# Mutations in a nanobody designed against UPF0235 protein SVA_2204

The target was the bacterial UPF0235 protein SVA_2204.

Target sequence: MRLNVKVVPGASRSGIAGWLGEVLKVRVAAPPEGGRANAAVERLIAEALGLPRAQVRLISGASSARKTLEIAGMAEREVLARLKGGEGE

Starting nanobody, numbered sequentially: QVQLVESGGGLVQPGGSLRLSCAASGFTISNYNMNWYRQVPGQGLEWVTSIYFDGSATYADSVKGRFTVSRDNPKSTVSLQMNSLKPEDTGVYYCMARNIRRFDDKHWGQGTQVTVSS

Folding the sequences together gives this model.
């Protein structure tokens, strides 16, 4: 499935920080447009979902705060259930 | 030992206010997104609000404009200010902490009773 994320600047640590409509808000300790942010976002989402890093890949937005990830091996319903804070519990 | 403890529940008249508190011990809340749920009589568990590690908050439509969630990371506490209370807000209110980086690291409190009745 494809997950849209927005990298929000100004964080000292990485974490899931809610939703802007259908776009997942995340914070990473790197500039949103840089290559470090891309790797950090992939690692954050893989860790948050409990998936191997190879199953979470950036497919667009490498130089943008708005990024799209391809997630393999997990259905959209389960992805959303694991990434929503309290909303789906 | 990790623990979340809710307090501040009670009996209040419609239109009244209550302030709930959730105190964490054995861990710091700075790496957790914090949540409030309620168990309403005759219904399942209902999500009420979340406050994220960056201080932003989201609310269920049924409580927007009436409830305000806040967090105090140094004191390891979360507060829920509940204004303009309605009988429909009656229930057991639970605090829940979810790790900002791992979906399966979560902790629940024991709950505090809120009763809104004439």
């Amino acid at each position: 499935m494809r997950l849209n994320v927005k990298v929000v600047p100004g964080a000292s640590r990485s974490g899931i920080a809610g939703w802007l409509g259908e776009v997942l808000k995340v914070r990473v300790a790197a500039p949103p447009e840089g290559g470090r942010a891309n790797a950090a976002v992939e690692r954050l989402i893989a860790e948050a979902l409990g998936l191997p890093r190879a199953q979470v890949r950036l497919i667009s937005g490498a130089s943008s705060a708005r990024k799209t990830l391809e997630i393999a091996g997990m259905a959209e319903r389960e992805v959303l259930a694991r990434l929503k804070g309290g909303e789906g519990e | 030992q990790v623990q979340l403890v809710e307090s501040g529940g009670g009996l209040v008249q419609p239109g009244g206010s209550l302030r709930l508190s959730c105190a964490a011990s054995g861990f710091t809340i700075s790496n957790y997104n914090m949540n409030w749920y309620r168990q309403v009589p005759g219904q399942g568990l209902e999500w009420v609000t979340s406050i994220y590690f960056d201080g932003s908050a989201t609310y269920a439509d049924s409580v927007k404009g009436r409830f305000t969630v806040s967090r105090d990371n140094p004191k390891s506490t979360v507060s829920l200010q509940m204004n303009s209370l309605k009988p429909e807000d009656t229930g057991v209110y639970y605090c829940m902490a979810r790790n900002i980086r791992r979906f399966d690291d979560k902790h629940w409190g024991q709950g505090t009773q809120v009763t809104v009745s004439s």

All structures and outcomes here were computed, and none was measured.

## N33M

The binder's N33, in CDR1, hydrogen-bonded to the backbone of target I16. With methionine there, predicted binding came out much weaker than for the starting design, and no reliable pose emerged. The longer, nonpolar side chain probably could not replace the amide's bond to this target strand.

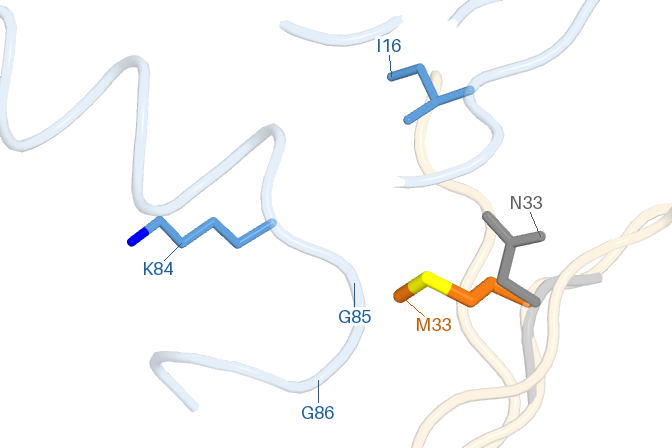
N33M overlaid on the earlier pose near target I16 and K84–G86, with the old side chain gray, the new one orange and target residues blue. These views use one predicted model apiece and draw its polar contacts as dashes; the text goes by what most predictions agree on, which may be fewer bonds.

## N33D

Aspartate replaced the same asparagine, the partner of target I16. Modelled engagement was greatly reduced, and the binder could not be placed with confidence. Aspartate has a similar shape but adds charge and lacks a side-chain hydrogen-bond donor, so both substitutions suggested a need for the neutral amide.

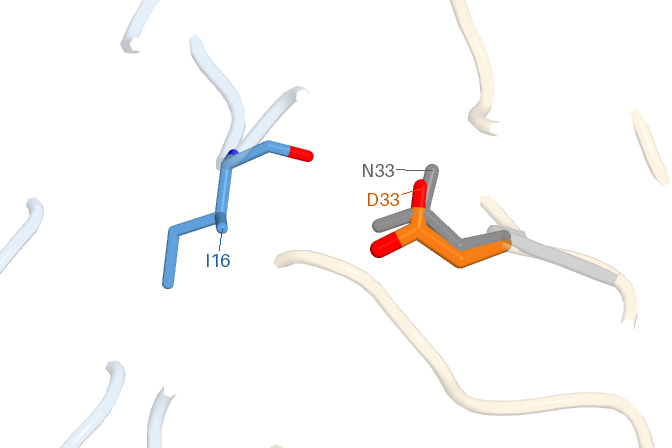
N33D overlaid on the earlier pose near target I16.

## R98A and I100D

In CDR3, R98 formed a salt bridge with target E89, while I100 lay against target R13 and G15 and bonded backbone to backbone with I16. After both mutations, the binder was predicted to bind far more loosely, with no dependable pose. Either losing the charge pair or forcing a carboxylate into a close-fitting site could have been responsible.

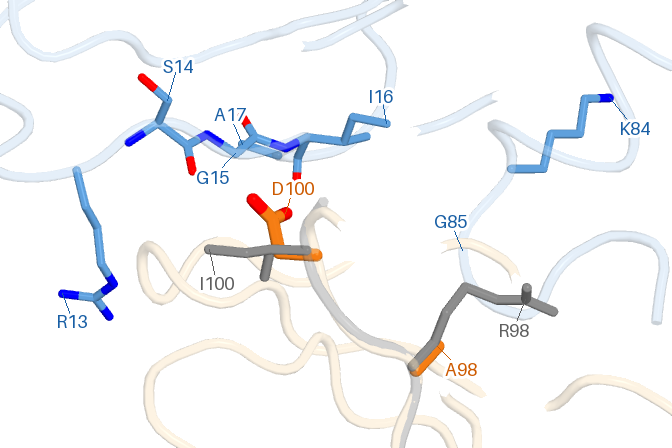
R98A and I100D overlaid on the earlier pose near target R13–A17, K84 and G85.

## Y52L and D54Q

In CDR2, Y52 covered target A17 and G18, and D54 formed salt bridges with target K25 and R27. With this pair, computed binding came out much weaker, and the pose was uncertain. Removing a flat ring and a complementary charge could each have hurt.

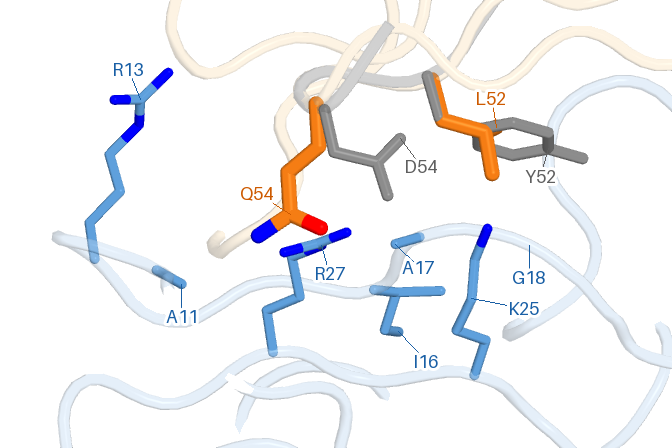
Y52L and D54Q overlaid on the earlier pose near target A17, G18, K25 and R27.

## T58N

The binder's T58, in CDR2, had no consistent target contact. Asparagine greatly improved predicted engagement, and this variant became the working design. N58 hydrogen-bonded to target E87 and the backbone of W19, and the binder's F103 gained contact with target I16 and L83. The longer amide apparently reached polar partners that threonine could not, tying a strand and the C-terminal loop to the binder.

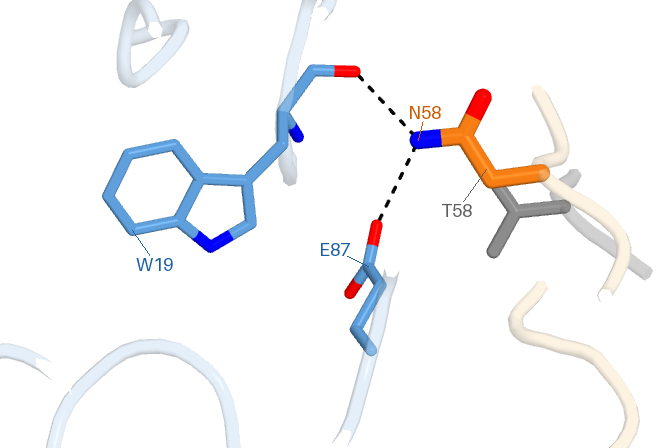
T58N with target W19 and E87.

## S30P

In CDR1, S30 hydrogen-bonded through its backbone to target R13. After mutation to proline, the binder was expected to bind about as before, and the working design was kept. The bond persisted, presumably because it did not depend on the side chain.

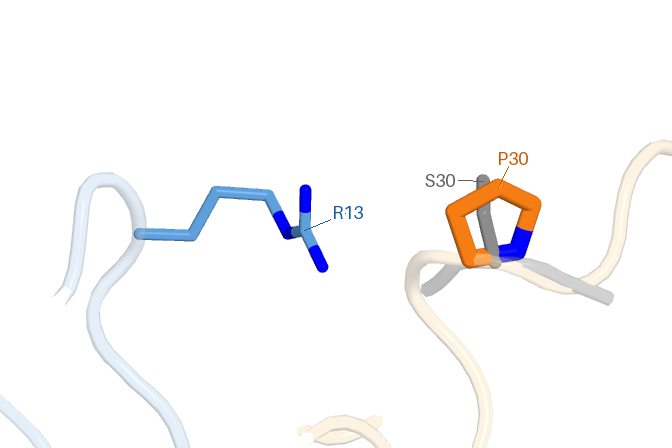
S30P with target R13.

## D54G

This mutation removed the carboxylate that paired with target K25 and R27. With glycine, predicted binding came out weaker than for the working design. G54 only grazed R27, so the lost salt bridges were the likely cause.

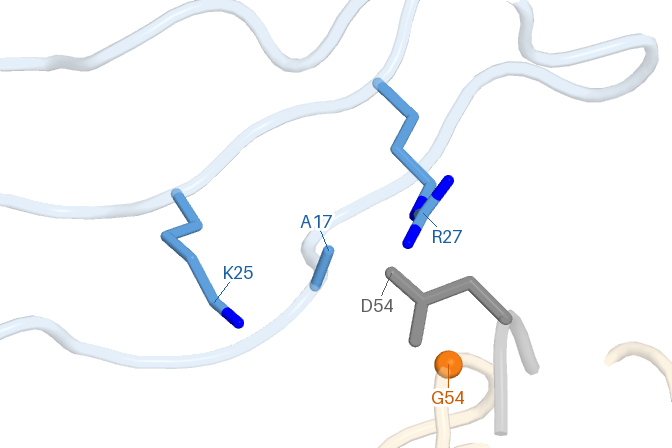
D54G with target A17, K25 and R27.

## R98D

In the working design, the binder's R98 only brushed target R82. Reversing its charge sharply reduced modelled engagement and left no trustworthy pose. So faint a contact did not explain the loss, although aspartate may have disturbed CDR3 or repelled the target's acidic tail.

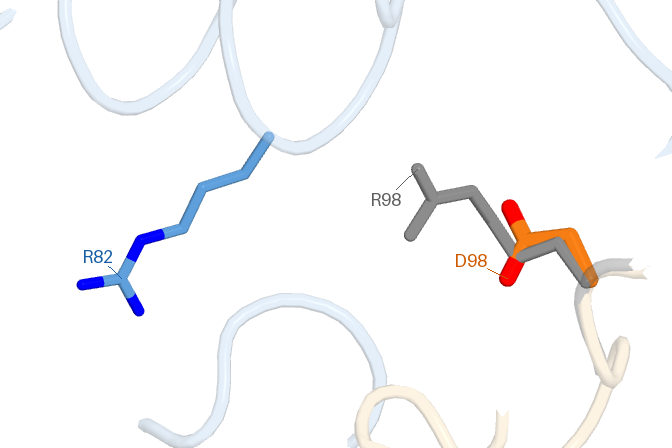
R98D overlaid on the earlier pose near target R82.

## F53A and F103M

F53, in CDR2, rested against target R13, G15, I16, A17 and R27, while F103, in CDR3, met target I16, A48 and L83. After both mutations, the binder was predicted to bind far more loosely, and its placement was unreliable. Losing the rings probably left surface poorly filled, but their separate contributions were unresolved.

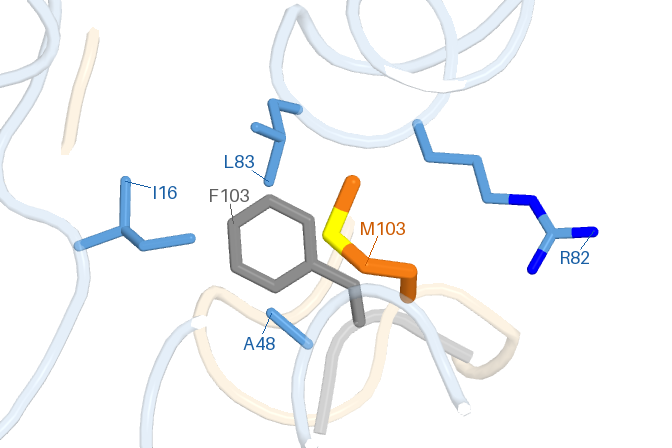
F103M with target I16, A48, R82 and L83.

## Y52V and I100L

The binder's Y52 covered target A17 and G18 and by now also hydrogen-bonded to E87. Its I100 touched target G15 and bonded to the I16 backbone. With valine and leucine, computed binding came out much weaker, without a credible pose. Valine lacked the ring and hydroxyl, and leucine branches differently from isoleucine, so either could have spoiled the fit.

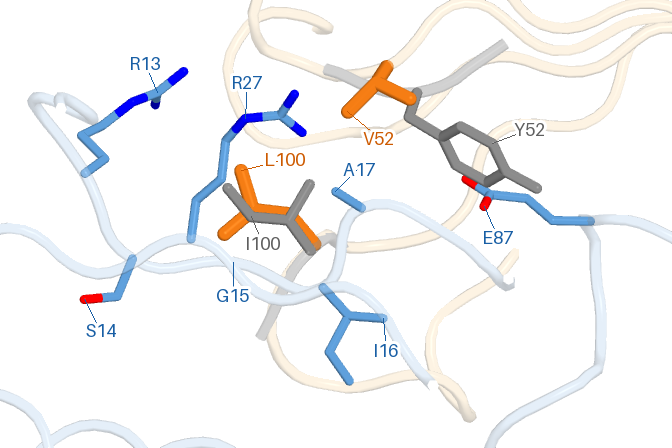
Y52V and I100L with target R13–A17, R27 and E87.

## Y52F and F103D

These mutations removed the hydroxyl of Y52, which was bonded to target E87, and the ring of F103, which met target I16, A48 and L83. Predicted engagement fell steeply, and no pose was well supported. A charge in that nonpolar site was a plausible cause, though the lost hydroxyl may also have mattered.

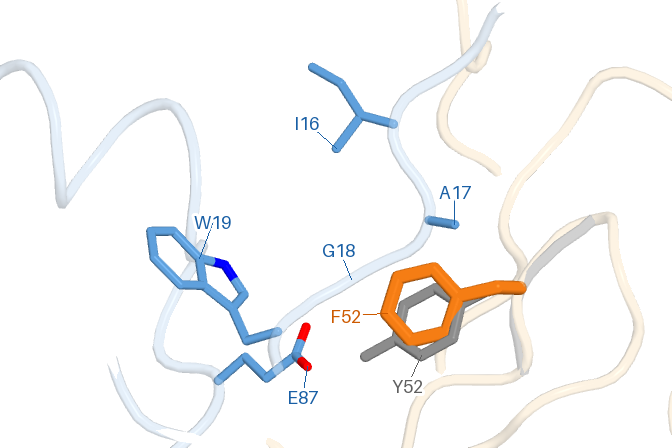
Y52F overlaid on the earlier pose near target I16–W19 and E87.

## S30D and Y52H

The binder's S30 made its backbone bond to target R13, and Y52 contacted target A17, G18 and E87. After these mutations, the binder was predicted to bind more tightly, and the variant became the working design. H52 kept the ring contacts and the E87 bond and added a hydrogen bond to the A17 backbone. D30 kept the R13 bond and placed a negative charge near that arginine. Either change could have helped, and neither was tested alone.

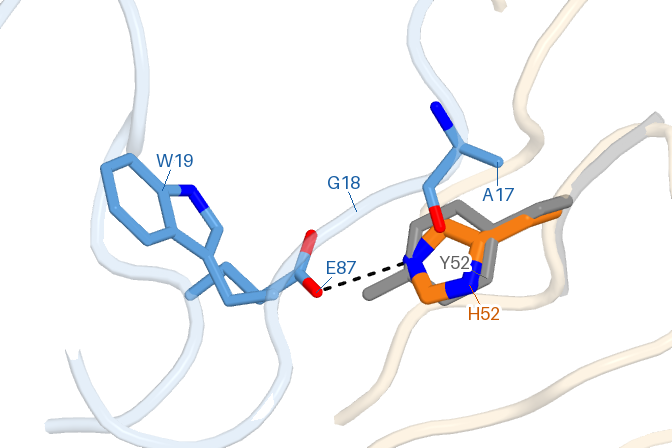
Y52H with target A17, G18, W19 and E87.

## I100G

The binder's I100 still lay against target G15 and paired with the I16 backbone. With glycine, modelled binding came out much weaker than for the working design, and the pose became uncertain. Glycine can make the same backbone bond, so the isoleucine side chain probably supplied needed packing or held CDR3 in shape.

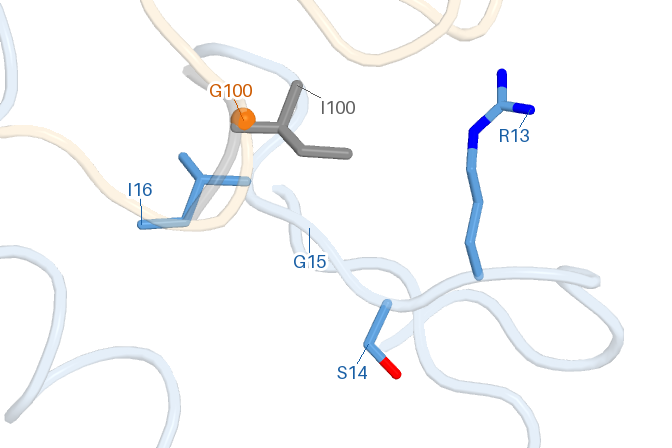
I100G overlaid on the earlier pose near target R13–I16.

## R102Y

In CDR3, R102 lay against E47 on a target helix. Tyrosine greatly reduced predicted engagement. The pose shifted, Y102 found no lasting contact, and the binder's R101 lost its hydrogen bond to the backbone of target S14. A flexible, positive side chain may have suited the glutamate better than a rigid ring, although no salt bridge had been seen there.

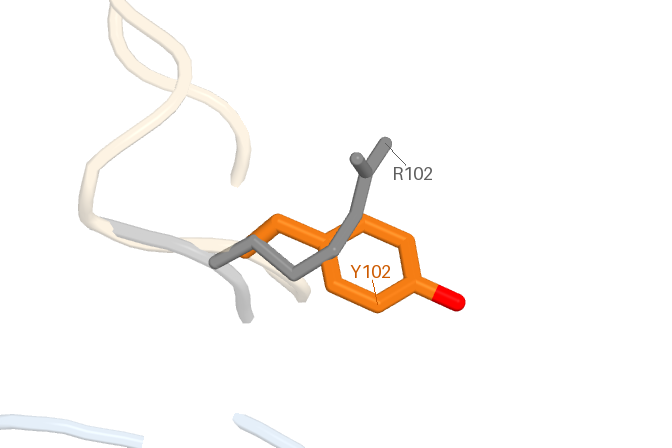
R102Y with the earlier binder overlaid on the new pose and no target residue near enough to draw.

## D54Y

Tyrosine replaced the aspartate that bridged target K25 and R27. After this mutation, the binder was expected to bind far more loosely, and no convincing pose remained. Tyrosine, like glycine, removed the charge, and its bulk may explain the larger penalty.

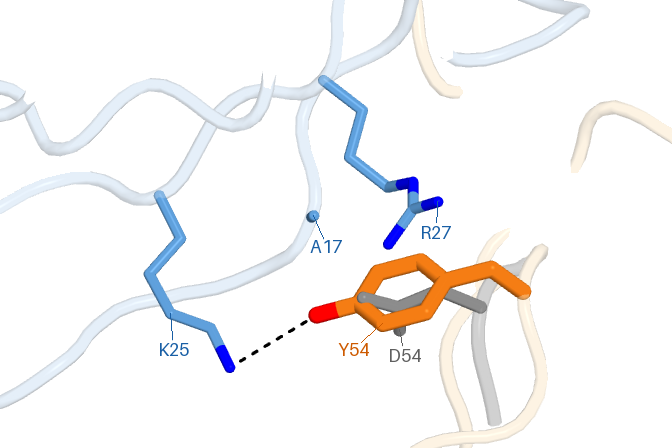
D54Y with target A17, K25 and R27.

## R101T and F103Q

In CDR3, R101 touched target S14 and L44 and bonded to the backbones of S14 and A48, while F103 met target I16, A48 and L83. With both replaced, predicted binding came out weaker than for the working design. T101 retained only L44, and Q103 lost L83. Elsewhere, the binder's N31 gained packing against target R13, and R98 bonded to the backbone of target R82. These gains apparently did not offset the losses, which could not be apportioned between the mutations.

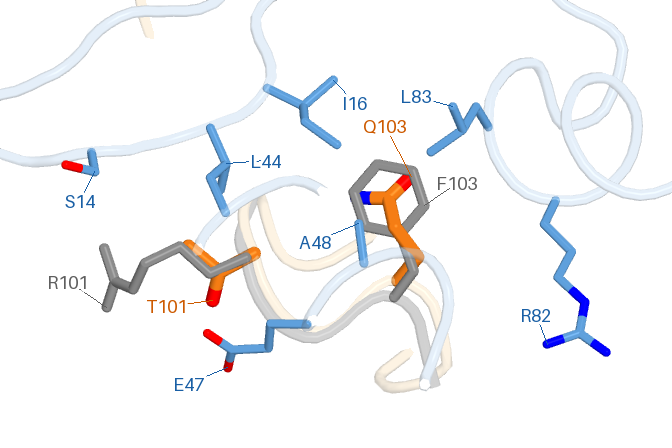
R101T and F103Q with target S14, I16, L44, A48 and L83.

## The final design and the target's preferences

The best design carried T58N, S30D and Y52H. It had a confidently modelled interface and was predicted to bind much more strongly than the starting nanobody.

Final sequence: QVQLVESGGGLVQPGGSLRLSCAASGFTIDNYNMNWYRQVPGQGLEWVTSIHFDGSANYADSVKGRFTVSRDNPKSTVSLQMNSLKPEDTGVYYCMARNIRRFDDKHWGQGTQVTVSS

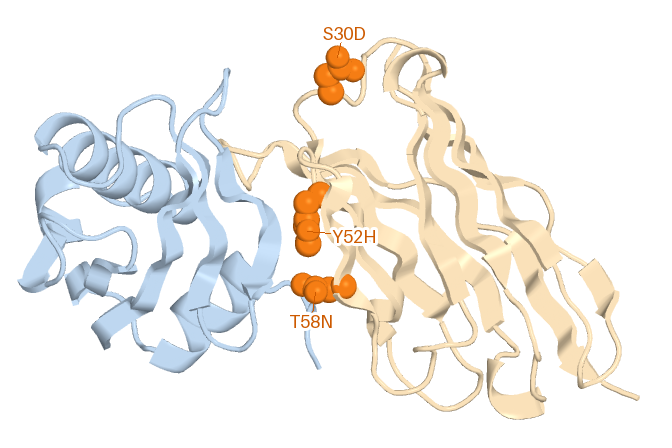
The final complex, with the target pale blue, the binder pale orange and side chains that differ from the start as orange spheres.

The predictions favored a binder that satisfied the exposed backbone of the target's G15–W19 strand. This called for neutral amides at binder positions 33 and 58, the latter also reaching target E87, and for isoleucine at 100. They also favored aspartate at 54, facing target K25 and R27, and arginine at 102, beside target E47. Arginine at 98 was preferred over aspartate for less clear reasons.

Evidence from paired mutations was less direct. It supported a hydrogen-bonding ring such as histidine at 52, phenylalanines at 53 and 103 against the strand and the nonpolar helix residues respectively, and arginine at 101. Position 30, which bonded through its backbone, accepted serine, proline or aspartate.

The clearest changes to avoid, according to the predictions, were methionine or aspartate at 33, loss of charge at 54, charge reversal at 98, glycine at 100 and tyrosine at 102.